# A nanobody against an anti-anti-sigma regulatory factor

The target was the anti-anti-sigma regulatory factor (antagonist of anti-sigma factor) from Oscillatoriales.

Target sequence: MTSSQAIRQPIVFQPQAGLDEATLSTIEQAVAQCDRGTLFAIDMSQVEMIDSPGLFTLVSALRTAREHGSRLAIYHLKSPVRVIFEITQLDRLFEIFDTQEAAIAAIAPELSSSNTNSDLAAA

Starting nanobody, numbered sequentially along the chain: EVQLVESGGGLVQPGGSLTLSCAASGFTFSTYEMAWYRQAPGKKRELVAFINSSGRTNYMDSVKGRFTISRDNAKNSVYLQMNSLRAEDTAVYYCAAIPRNFNNISWGQGTLVTVSS

Co-folded model of the target and the binder:
């Protein structure tokens, strides 16, 4: 029942204009339906600006993924949004990457190796 | 002008409880997201708890289950109930008022919480 393709590929959300309740609900449902250890990612390339409700949505998504035992990465931040992460001190809370490839490179060995045995043996 | 005044800090033993208050003025409080941040000695300021304008909350993992943020829009106040306090919770706690567009986040002067035997 193991799918190595699902373990190595992130599940990507690409919000179109902003981060609203519908976006959060979609992420929460996907996280609940996937195996623990899944990488989720938010492609922010279409988001020109974020407001404080949008920031709240991102924090909520991160917490949902972490409670599920999964990781949430963010990439393609535009400059105005990056500044908001800096002034709110959230740049250190999230795993932020320039590209999808960078996010996958940072997590791919952990996901494929861990699922075979090594994390369970270390526990 | 936006003003935020924190109160309720003090010395408390591990396992104890404390309630922080933040009184706000100079803006339309009910439309702002509000937050508590803290800064421990030698560390950068970090988010503790976040409450949006409709009263929904988020907490950092280190405090979830122990701290509760709440707001009273009629009193223009935000609160942080801190239970089961630990030495690592020792910090200056800051109230922050976060406007919708993030222009000009306002900070209080802070209130010191010391958790020590």
């Amino acid at each position: 029942m193991t799918s190595s393709q699902a373990i190595r590929q992130p599940i990507v959300f690409q919000p179109q204009a902003g981060l609203d309740e519908a976006t959060l609900s979609t992420i929460e449902q996907a996280v609940a339906q996937c195996d623990r250890g899944t990488l989720f990612a938010i492609d922010m390339s279409q988001v020109e600006m974020i407001d404080s409700p949008g920031l709240f949505t991102l924090v909520s998504a991160l917490r949902t993924a972490r409670e599920h035992g999964s990781r949430l990465a963010i990439y393609h931040l535009k400059s105005p949004v990056r500044v908001i992460f800096e002034i709110t001190q959230l740049d250190r809370l999230f795993e932020i990457f320039d590209t999808q490839e960078a996010a996958i490179a940072a997590i791919a060995p952990e996901l494929s190796s861990s699922n075979t045995n090594s994390d369970l043996a270390a526990a | 002008e936006v003003q935020l005044v924190e109160s309720g800090g003090g010395l408390v033993q591990p396992g104890g409880s404390l309630t922080l208050s933040c009184a706000a003025s100079g803006f339309t409080f009910s439309t702002y997201e509000m937050a508590w941040y803290r800064q421990a000695p030698g560390k950068k300021r970090e988010l503790v708890a976040f409450i949006n304008s409709s009263g929904r909350t988020n907490y950092m993992d280190s405090v979830k289950g122990r701290f509760t943020i709440s707001r009273d829009n009629a009193k223009n106040s935000v609160y942080l109930q801190m239970n089961s306090l630990r030495a690592e919770d020792t910090a200056v706690y800051y109230c922050a008022a976060i406007p919708r567009n993030f222009n000009n986040i306002s900070w209080g002067q802070g209130t010191l919480v010391t958790v020590s035997s």

All structures and binding effects described here were predicted by computation, and none was measured.

1. Following the swaps of phenylalanine 50 to tyrosine, arginine 100 to glutamine and phenylalanine 102 to valine in the binder, the complex showed greatly impaired predicted binding. In CDR2, Phe50 had rested on target Leu55 and Phe56. In CDR3, Arg100 had formed a salt bridge with target Asp51, while Phe102 had covered a patch including target Leu55, Ile84 and Thr88. The variant could not be placed reliably, so any cost of the lost charge and nonpolar surface was only an inference. The starting nanobody remained the template, the design on which further swaps were made.

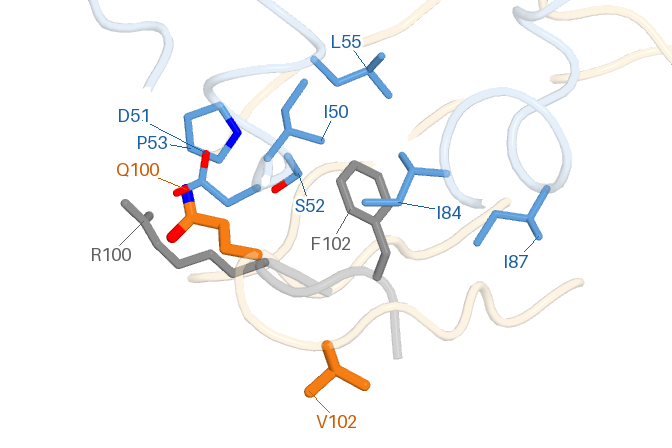
Phenylalanine 102 to valine and arginine 100 to glutamine, overlaid on the earlier pose, with old side chains gray, new ones orange, and target residues including Asp51, Ser52 and Ile84 blue. These views use one predicted model apiece and draw its polar contacts as dashes; some don't hold up in repeat predictions, and the text doesn't count them.

2. What happened to predicted binding with phenylalanine 102 to leucine and isoleucine 105 to methionine was that it went up. Of the ring's former partners, binder Leu102 kept only target Ile84, while Met105, also in CDR3, retained target Ile87 and added Thr88. Binder Glu33 gained a hydrogen bond to target Ser52, although salt bridges to target Asp51 and Arg66 were lost. The longer, flexible methionine may have followed the helix surface better, but neither swap was tested alone. This design became the template.

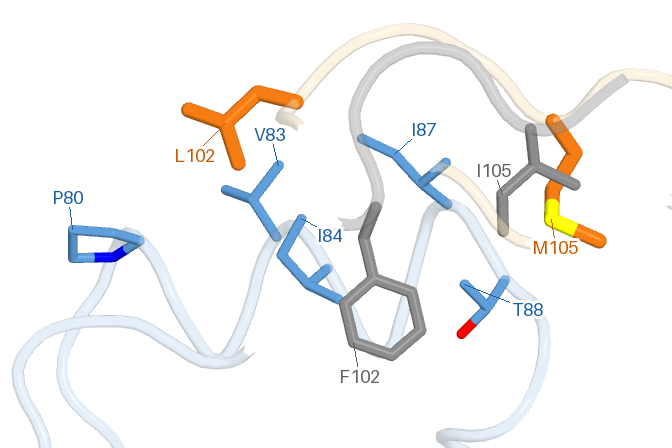
Phenylalanine 102 to leucine and isoleucine 105 to methionine, overlaid on the new pose, near target Ile84, Ile87 and Thr88.

3. Should glutamate 33 be changed to leucine, isoleucine 98 to leucine and asparagine 101 to methionine, the prediction ran, recognition of the target would improve. In CDR1, Leu33 gave up the glutamate's hydrogen bond to target Ser52 and its contact with Pro53, but stayed against Ser52 and reached Phe56. A nonpolar neighbour plausibly suited that aromatic ring. In CDR3, Leu98 and Met101 only grazed the target, though indirect contributions remained possible. All three swaps entered the template.

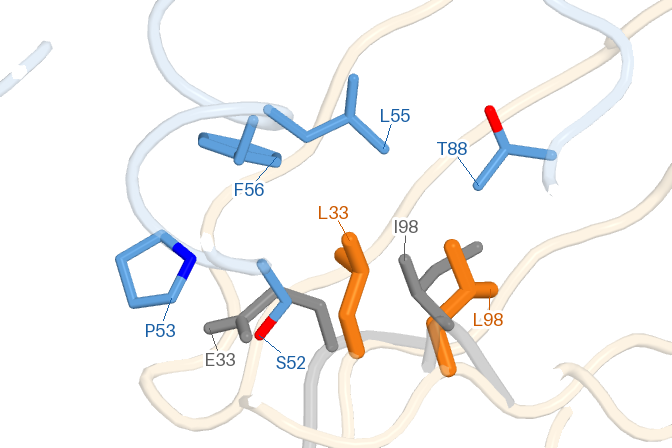
Glutamate 33 to leucine and isoleucine 98 to leucine, beside target Ser52, Leu55 and Phe56.

4. Swapping arginine 56 to methionine, asparagine 58 to threonine and leucine 102 to isoleucine was predicted to make a far looser binder than the template. In CDR2, Met56 still lay against target Phe56 but could not reproduce the arginine's salt bridge to target Glu21. Binder Thr58 met target Val59 and Leu93, without the asparagine's hydrogen bonds to Ser60, Arg63 and the Phe56 backbone. Binder Ile102 kept the leucine's partners, which made the polar losses in CDR2 the likelier cause. The template was retained.

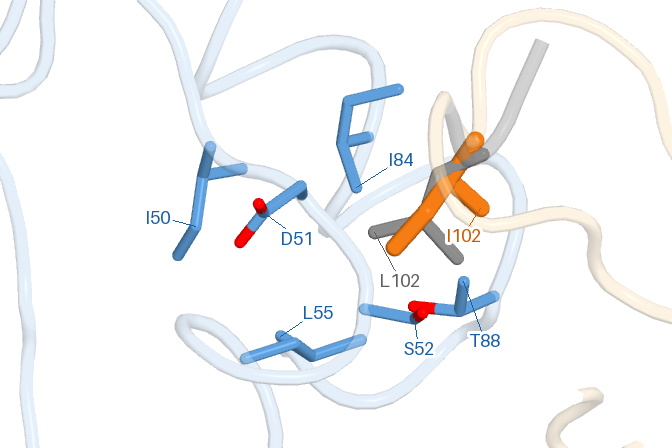
Leucine 102 to isoleucine, among target Asp51, Ser52, Leu55 and Ile84.

5. Following the swaps of phenylalanine 50 to tryptophan and methionine 105 to serine, the modelled complex showed severely impaired binding. Binder Phe50 had fitted against target Phe56, Val59 and Leu90, and binder Met105 against target Ile87 and Thr88. No dependable arrangement emerged for the variant. Tryptophan may have crowded the first patch, and the small, polar serine may have left the second uncovered. Neither swap was kept.

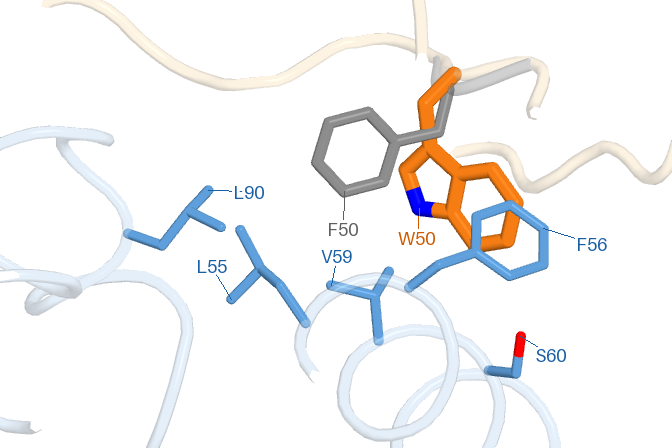
Phenylalanine 50 to tryptophan, overlaid on the earlier pose, near target Phe56, Val59 and Leu90.

6. With leucine 98 to glycine, asparagine 103 to serine and methionine 105 to isoleucine, computed binding went sharply down. Of these CDR3 residues, Leu98 and Asn103 had made only glancing contact, whereas Met105 had lain on target Ile87 and Thr88. The variant's position was uncertain, and the old contacts hardly explained so large a fall. Glycine might have loosened the base of the loop. The template stood.

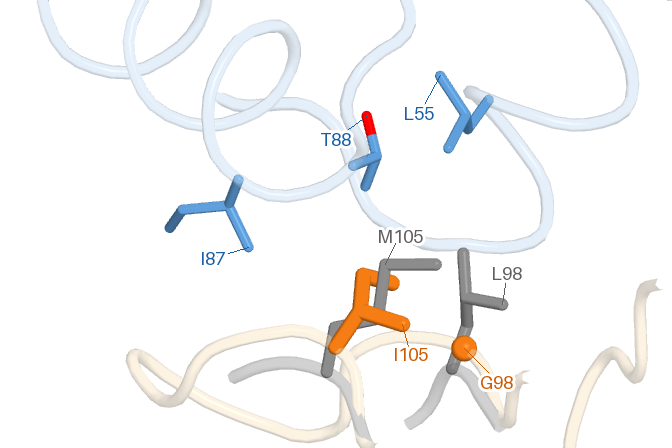
Methionine 105 to isoleucine and leucine 98 to glycine, overlaid on the earlier pose, near target Leu55, Ile87 and Thr88.

7. Should phenylalanine 50 be changed to glutamate, proline 99 to phenylalanine and methionine 101 to tyrosine, recognition was expected to deteriorate greatly. Binder Pro99 and Met101 had merely brushed target Ser52 and Ile84, respectively, but binder Phe50 had faced the nonpolar target residues Phe56, Val59 and Leu90. New contacts could not be assigned with confidence. Burying a carboxylate there would probably be costly, and removing proline may also have altered the shape of CDR3. The swaps were discarded.

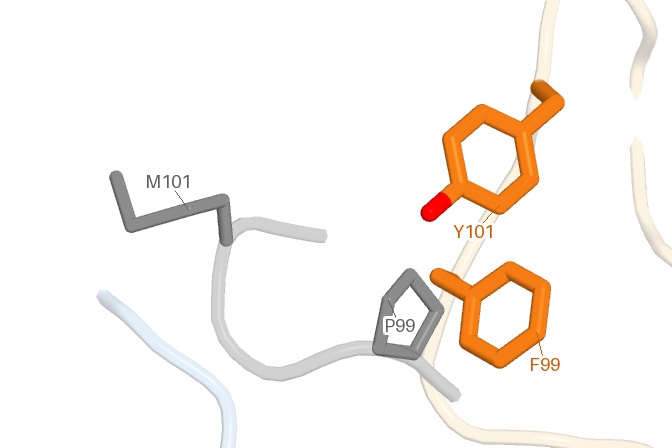
Methionine 101 to tyrosine and proline 99 to phenylalanine, overlaid on the earlier pose, with no target residue close enough to draw.

8. Swapping leucine 33 to glutamine, leucine 102 to phenylalanine and methionine 105 to isoleucine gave what was modelled as a much looser binder. Binder Leu33 had touched target Ser52 and Phe56, and the two CDR3 residues had covered a surface including target Leu55, Ile84, Ile87 and Thr88. No trustworthy complex was obtained. The result fitted the earlier trend, since it reversed both swaps of design 2 and made position 33 polar again. The template was unchanged.

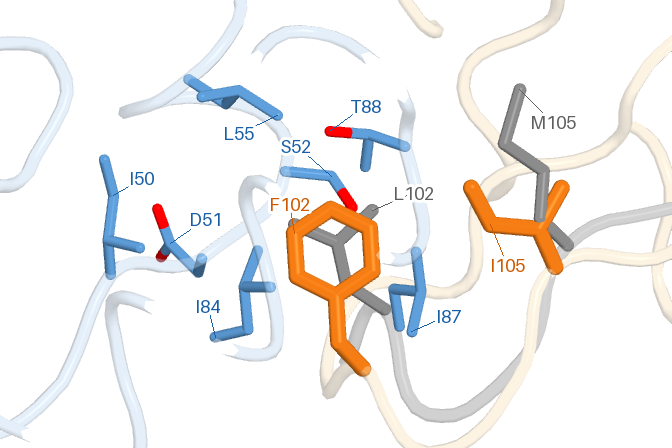
Leucine 102 to phenylalanine and methionine 105 to isoleucine, beside target Leu55, Ile84, Ile87 and Thr88.

9. Following the swaps of phenylalanine 50 to methionine, methionine 101 to asparagine and asparagine 103 to glycine, the complex showed improved predicted binding. Binder Met50 held target Phe56 and Val59 but released Leu90. In CDR3, Asn101 made no lasting contact, and Gly103 skimmed target Ile84 and Ile87. Elsewhere, the backbones of binder Pro99 and Arg100 gained hydrogen bonds to target Ser52, and binder Arg56 paired with target Glu28, while binder Asn58 lost its bond to the target Phe56 backbone. A pliable methionine and a glycine in the loop may together have let CDR3 settle against the target. This design became the template.

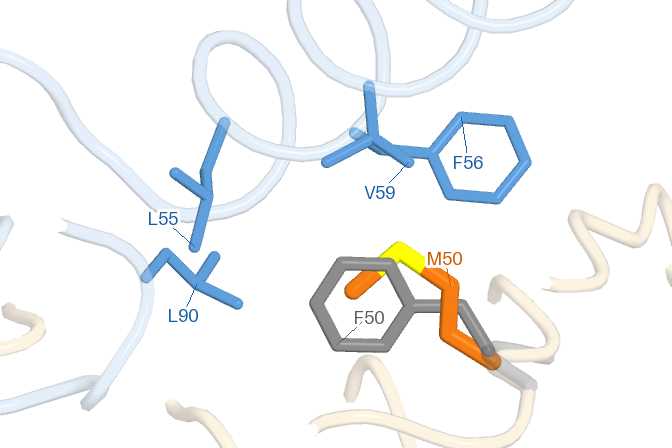
Phenylalanine 50 to methionine, facing target Leu55, Phe56, Val59 and Leu90.

10. What happened to modelled binding with leucine 33 to alanine, asparagine 52 to arginine and arginine 56 to serine was that it fell steeply. All three original side chains had pressed against target Phe56, and binder Arg56 had also formed a salt bridge with target Glu28. The variant found no convincing placement. Shortening two residues and enlarging the third probably disrupted the enclosure around the ring. None was carried forward.

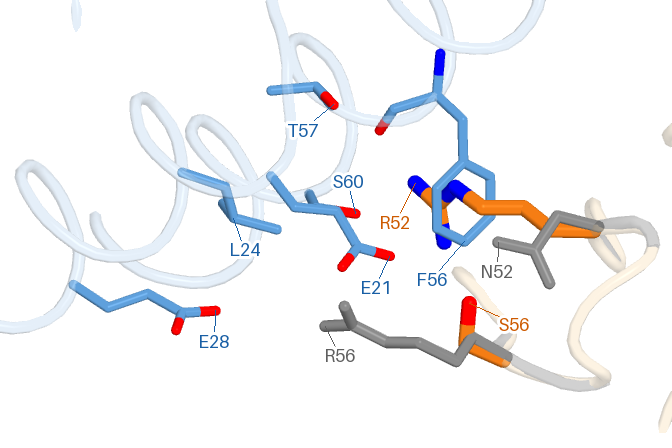
Asparagine 52 to arginine and arginine 56 to serine, overlaid on the earlier pose, near target Glu21, Glu28 and Phe56.

11. Should methionine 50 be changed to phenylalanine, asparagine 58 to glutamine and methionine 105 to histidine, recognition was predicted to deteriorate. Binder Phe50 added contact with target Leu55, and binder Gln58 kept the hydrogen bond to target Ser60 but left Val59. Binder His105 bonded to the backbone of target Ile87 while losing Thr88, and the backbone of binder Leu98 bonded to target Ser52. The new hydrogen bonds, which must compete with water, apparently did not repay the lost packing. The template was kept.

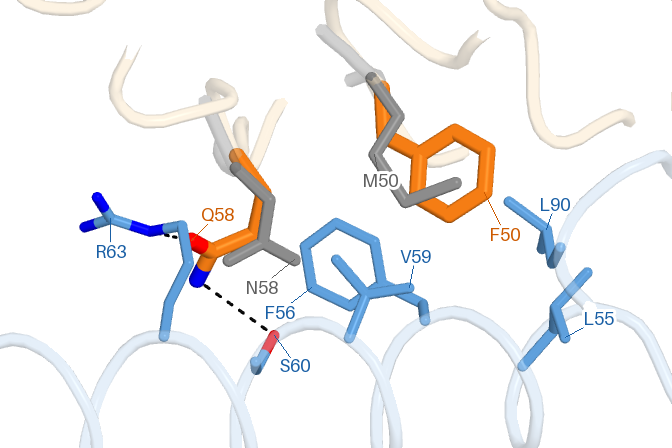
Asparagine 58 to glutamine and methionine 50 to phenylalanine, beside target Phe56, Val59, Ser60 and Arg63.

12. Swapping asparagine 52 to aspartate, asparagine 58 to aspartate and methionine 105 to isoleucine was expected to make a looser binder. Binder Asp52 and Ile105 kept their predecessors' partners. Binder Asp58 retained the hydrogen bond to target Ser60 and gained a salt bridge with Arg63, but withdrew from Phe56 and Val59. Binder Arg56 switched from target Glu28 to Glu21, and the CDR3 hydrogen bonds gained in design 9 disappeared. The added charge pair seemed insufficient to offset these losses, and the template stayed.

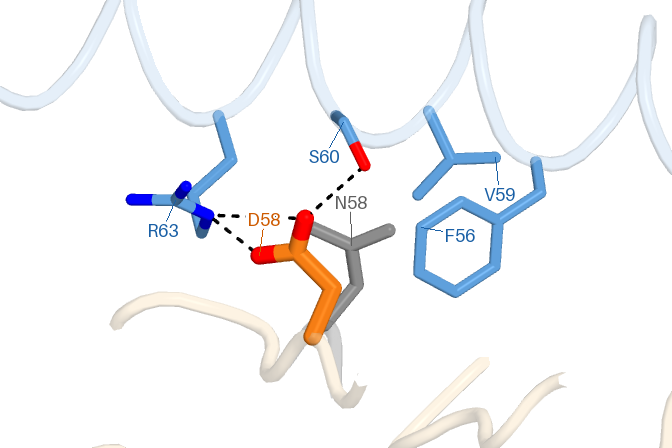
Asparagine 58 to aspartate, near target Phe56, Val59, Ser60 and Arg63.

13. Following the swaps of methionine 50 to phenylalanine, arginine 56 to methionine and proline 99 to leucine, computed binding was greatly impaired. Binder Met50 and Arg56 had both touched target Phe56, with the arginine also pairing with target Glu28, and the backbone of binder Pro99 had bonded to target Ser52. The new geometry was unresolved. Loss of the positive charge, as in designs 4 and 10, was one plausible cause, and loss of proline's rigidity another. The swaps were dropped.

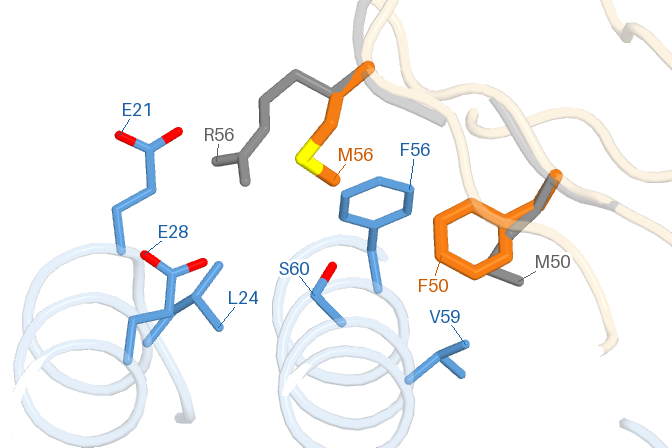
Arginine 56 to methionine and methionine 50 to phenylalanine, overlaid on the earlier pose, near target Glu28, Phe56 and Val59.

14. With methionine 50 to phenylalanine, serine 54 to glycine and methionine 105 to isoleucine, predicted binding went down. Binder Phe50 added target Leu90, CDR2 position 54 still had no steady partner, and binder Ile105 kept target Ile87 and Thr88. The losses lay elsewhere: binder Tyr37 left target Leu90, binder Leu102 left target Thr88, and binder Arg100 lost a backbone hydrogen bond to target Ser52. This suggested that the swaps had shifted the fit of their neighbours. The template was retained.

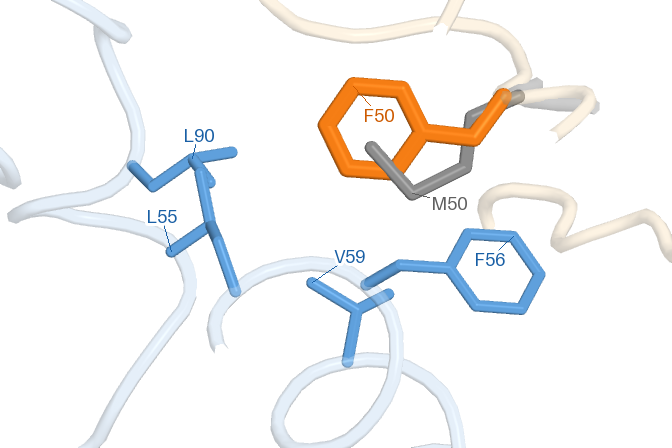
Methionine 50 to phenylalanine, facing target Leu55, Phe56, Val59 and Leu90.

15. Should methionine 50 be changed to phenylalanine, asparagine 52 to leucine and leucine 102 to phenylalanine, recognition was expected to deteriorate severely. Binder Met50 and Asn52 had adjoined target Phe56, while binder Leu102 had nestled against target Asp51, Ser52, Leu55, Ile84 and Thr88. The variant yielded no reliable contacts. Both phenylalanines had been accommodated in the starting nanobody, so their bulk alone was an incomplete explanation. The template stood.

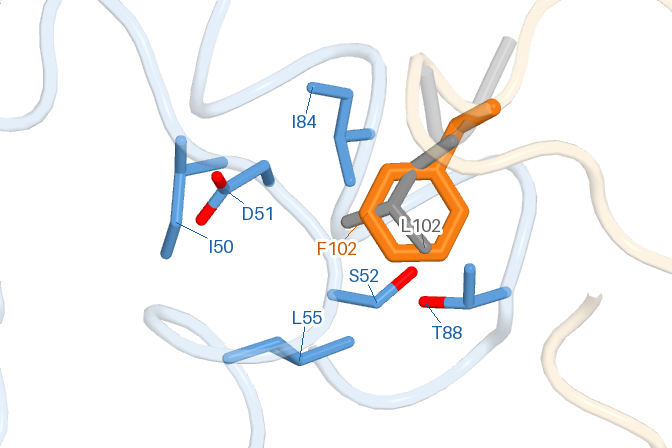
Leucine 102 to phenylalanine, among target Asp51, Ser52, Leu55, Ile84 and Thr88.

16. Swapping leucine 33 to aspartate, methionine 50 to isoleucine and arginine 100 to glutamate was predicted to make a looser binder than the template. Binder Asp33 formed a hydrogen bond with target Ser52 but lost Phe56, and binder Ile50 no longer reached target Val59. Binder Glu100 preserved the backbone-to-backbone bond with target Ser52, yet put a negative charge beside target Asp51 in place of a salt bridge. Repulsion and thinner packing probably both contributed. These swaps were not adopted.

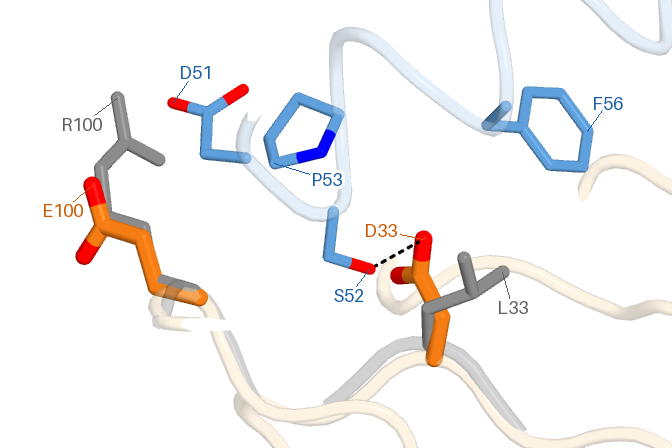
Arginine 100 to glutamate and leucine 33 to aspartate, beside target Asp51, Ser52, Pro53 and Phe56.

Design 9 was the best overall, with far better predicted binding than the start. It carried glutamate 33 to leucine, phenylalanine 50 to methionine, isoleucine 98 to leucine, phenylalanine 102 to leucine, asparagine 103 to glycine and isoleucine 105 to methionine.

Final sequence: EVQLVESGGGLVQPGGSLTLSCAASGFTFSTYLMAWYRQAPGKKRELVAMINSSGRTNYMDSVKGRFTISRDNAKNSVYLQMNSLRAEDTAVYYCAALPRNLGNMSWGQGTLVTVSS

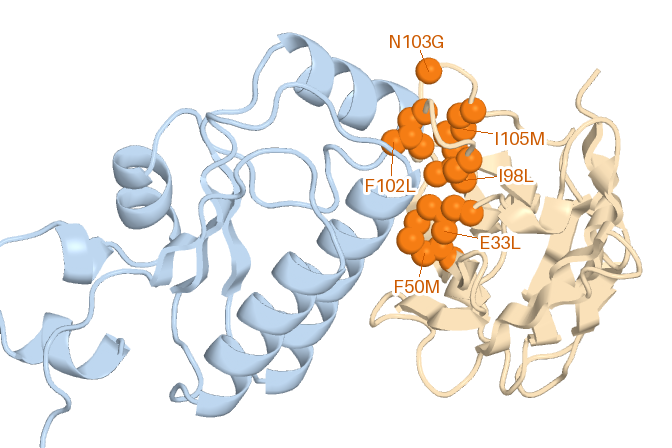
The whole final complex, with the target pale blue, the binder pale orange and the side chains that differ from the start as orange spheres.

The predictions favored aliphatic side chains on the target's nonpolar patches: binder Leu33 and Met50, alongside Asn52, around target Phe56; binder Leu102 against target Leu55 and Ile84; and binder Met105 across target Ile87 and Thr88. Framework Tyr37 and Leu47 covered target Leu90. Among polar contacts, they favored binder Arg56 and Arg100 opposite target Glu28 and Asp51, a neutral binder Asn58 that both packed and bonded to target Ser60, and a CDR3 backbone able to bond to target Ser52. Framework Asp61 and Lys64 added salt bridges to target Arg63 and Glu67.

They disfavored designs that removed either arginine, replaced Asn58 or Met105, made binder position 33 small or polar, put a charge at 50, or returned aromatic rings to 50 or 102. Because swaps always came in groups, each preference was an inference, but extra polar contacts repeatedly failed to raise predicted binding when packing around target Phe56 and Val59 was lost.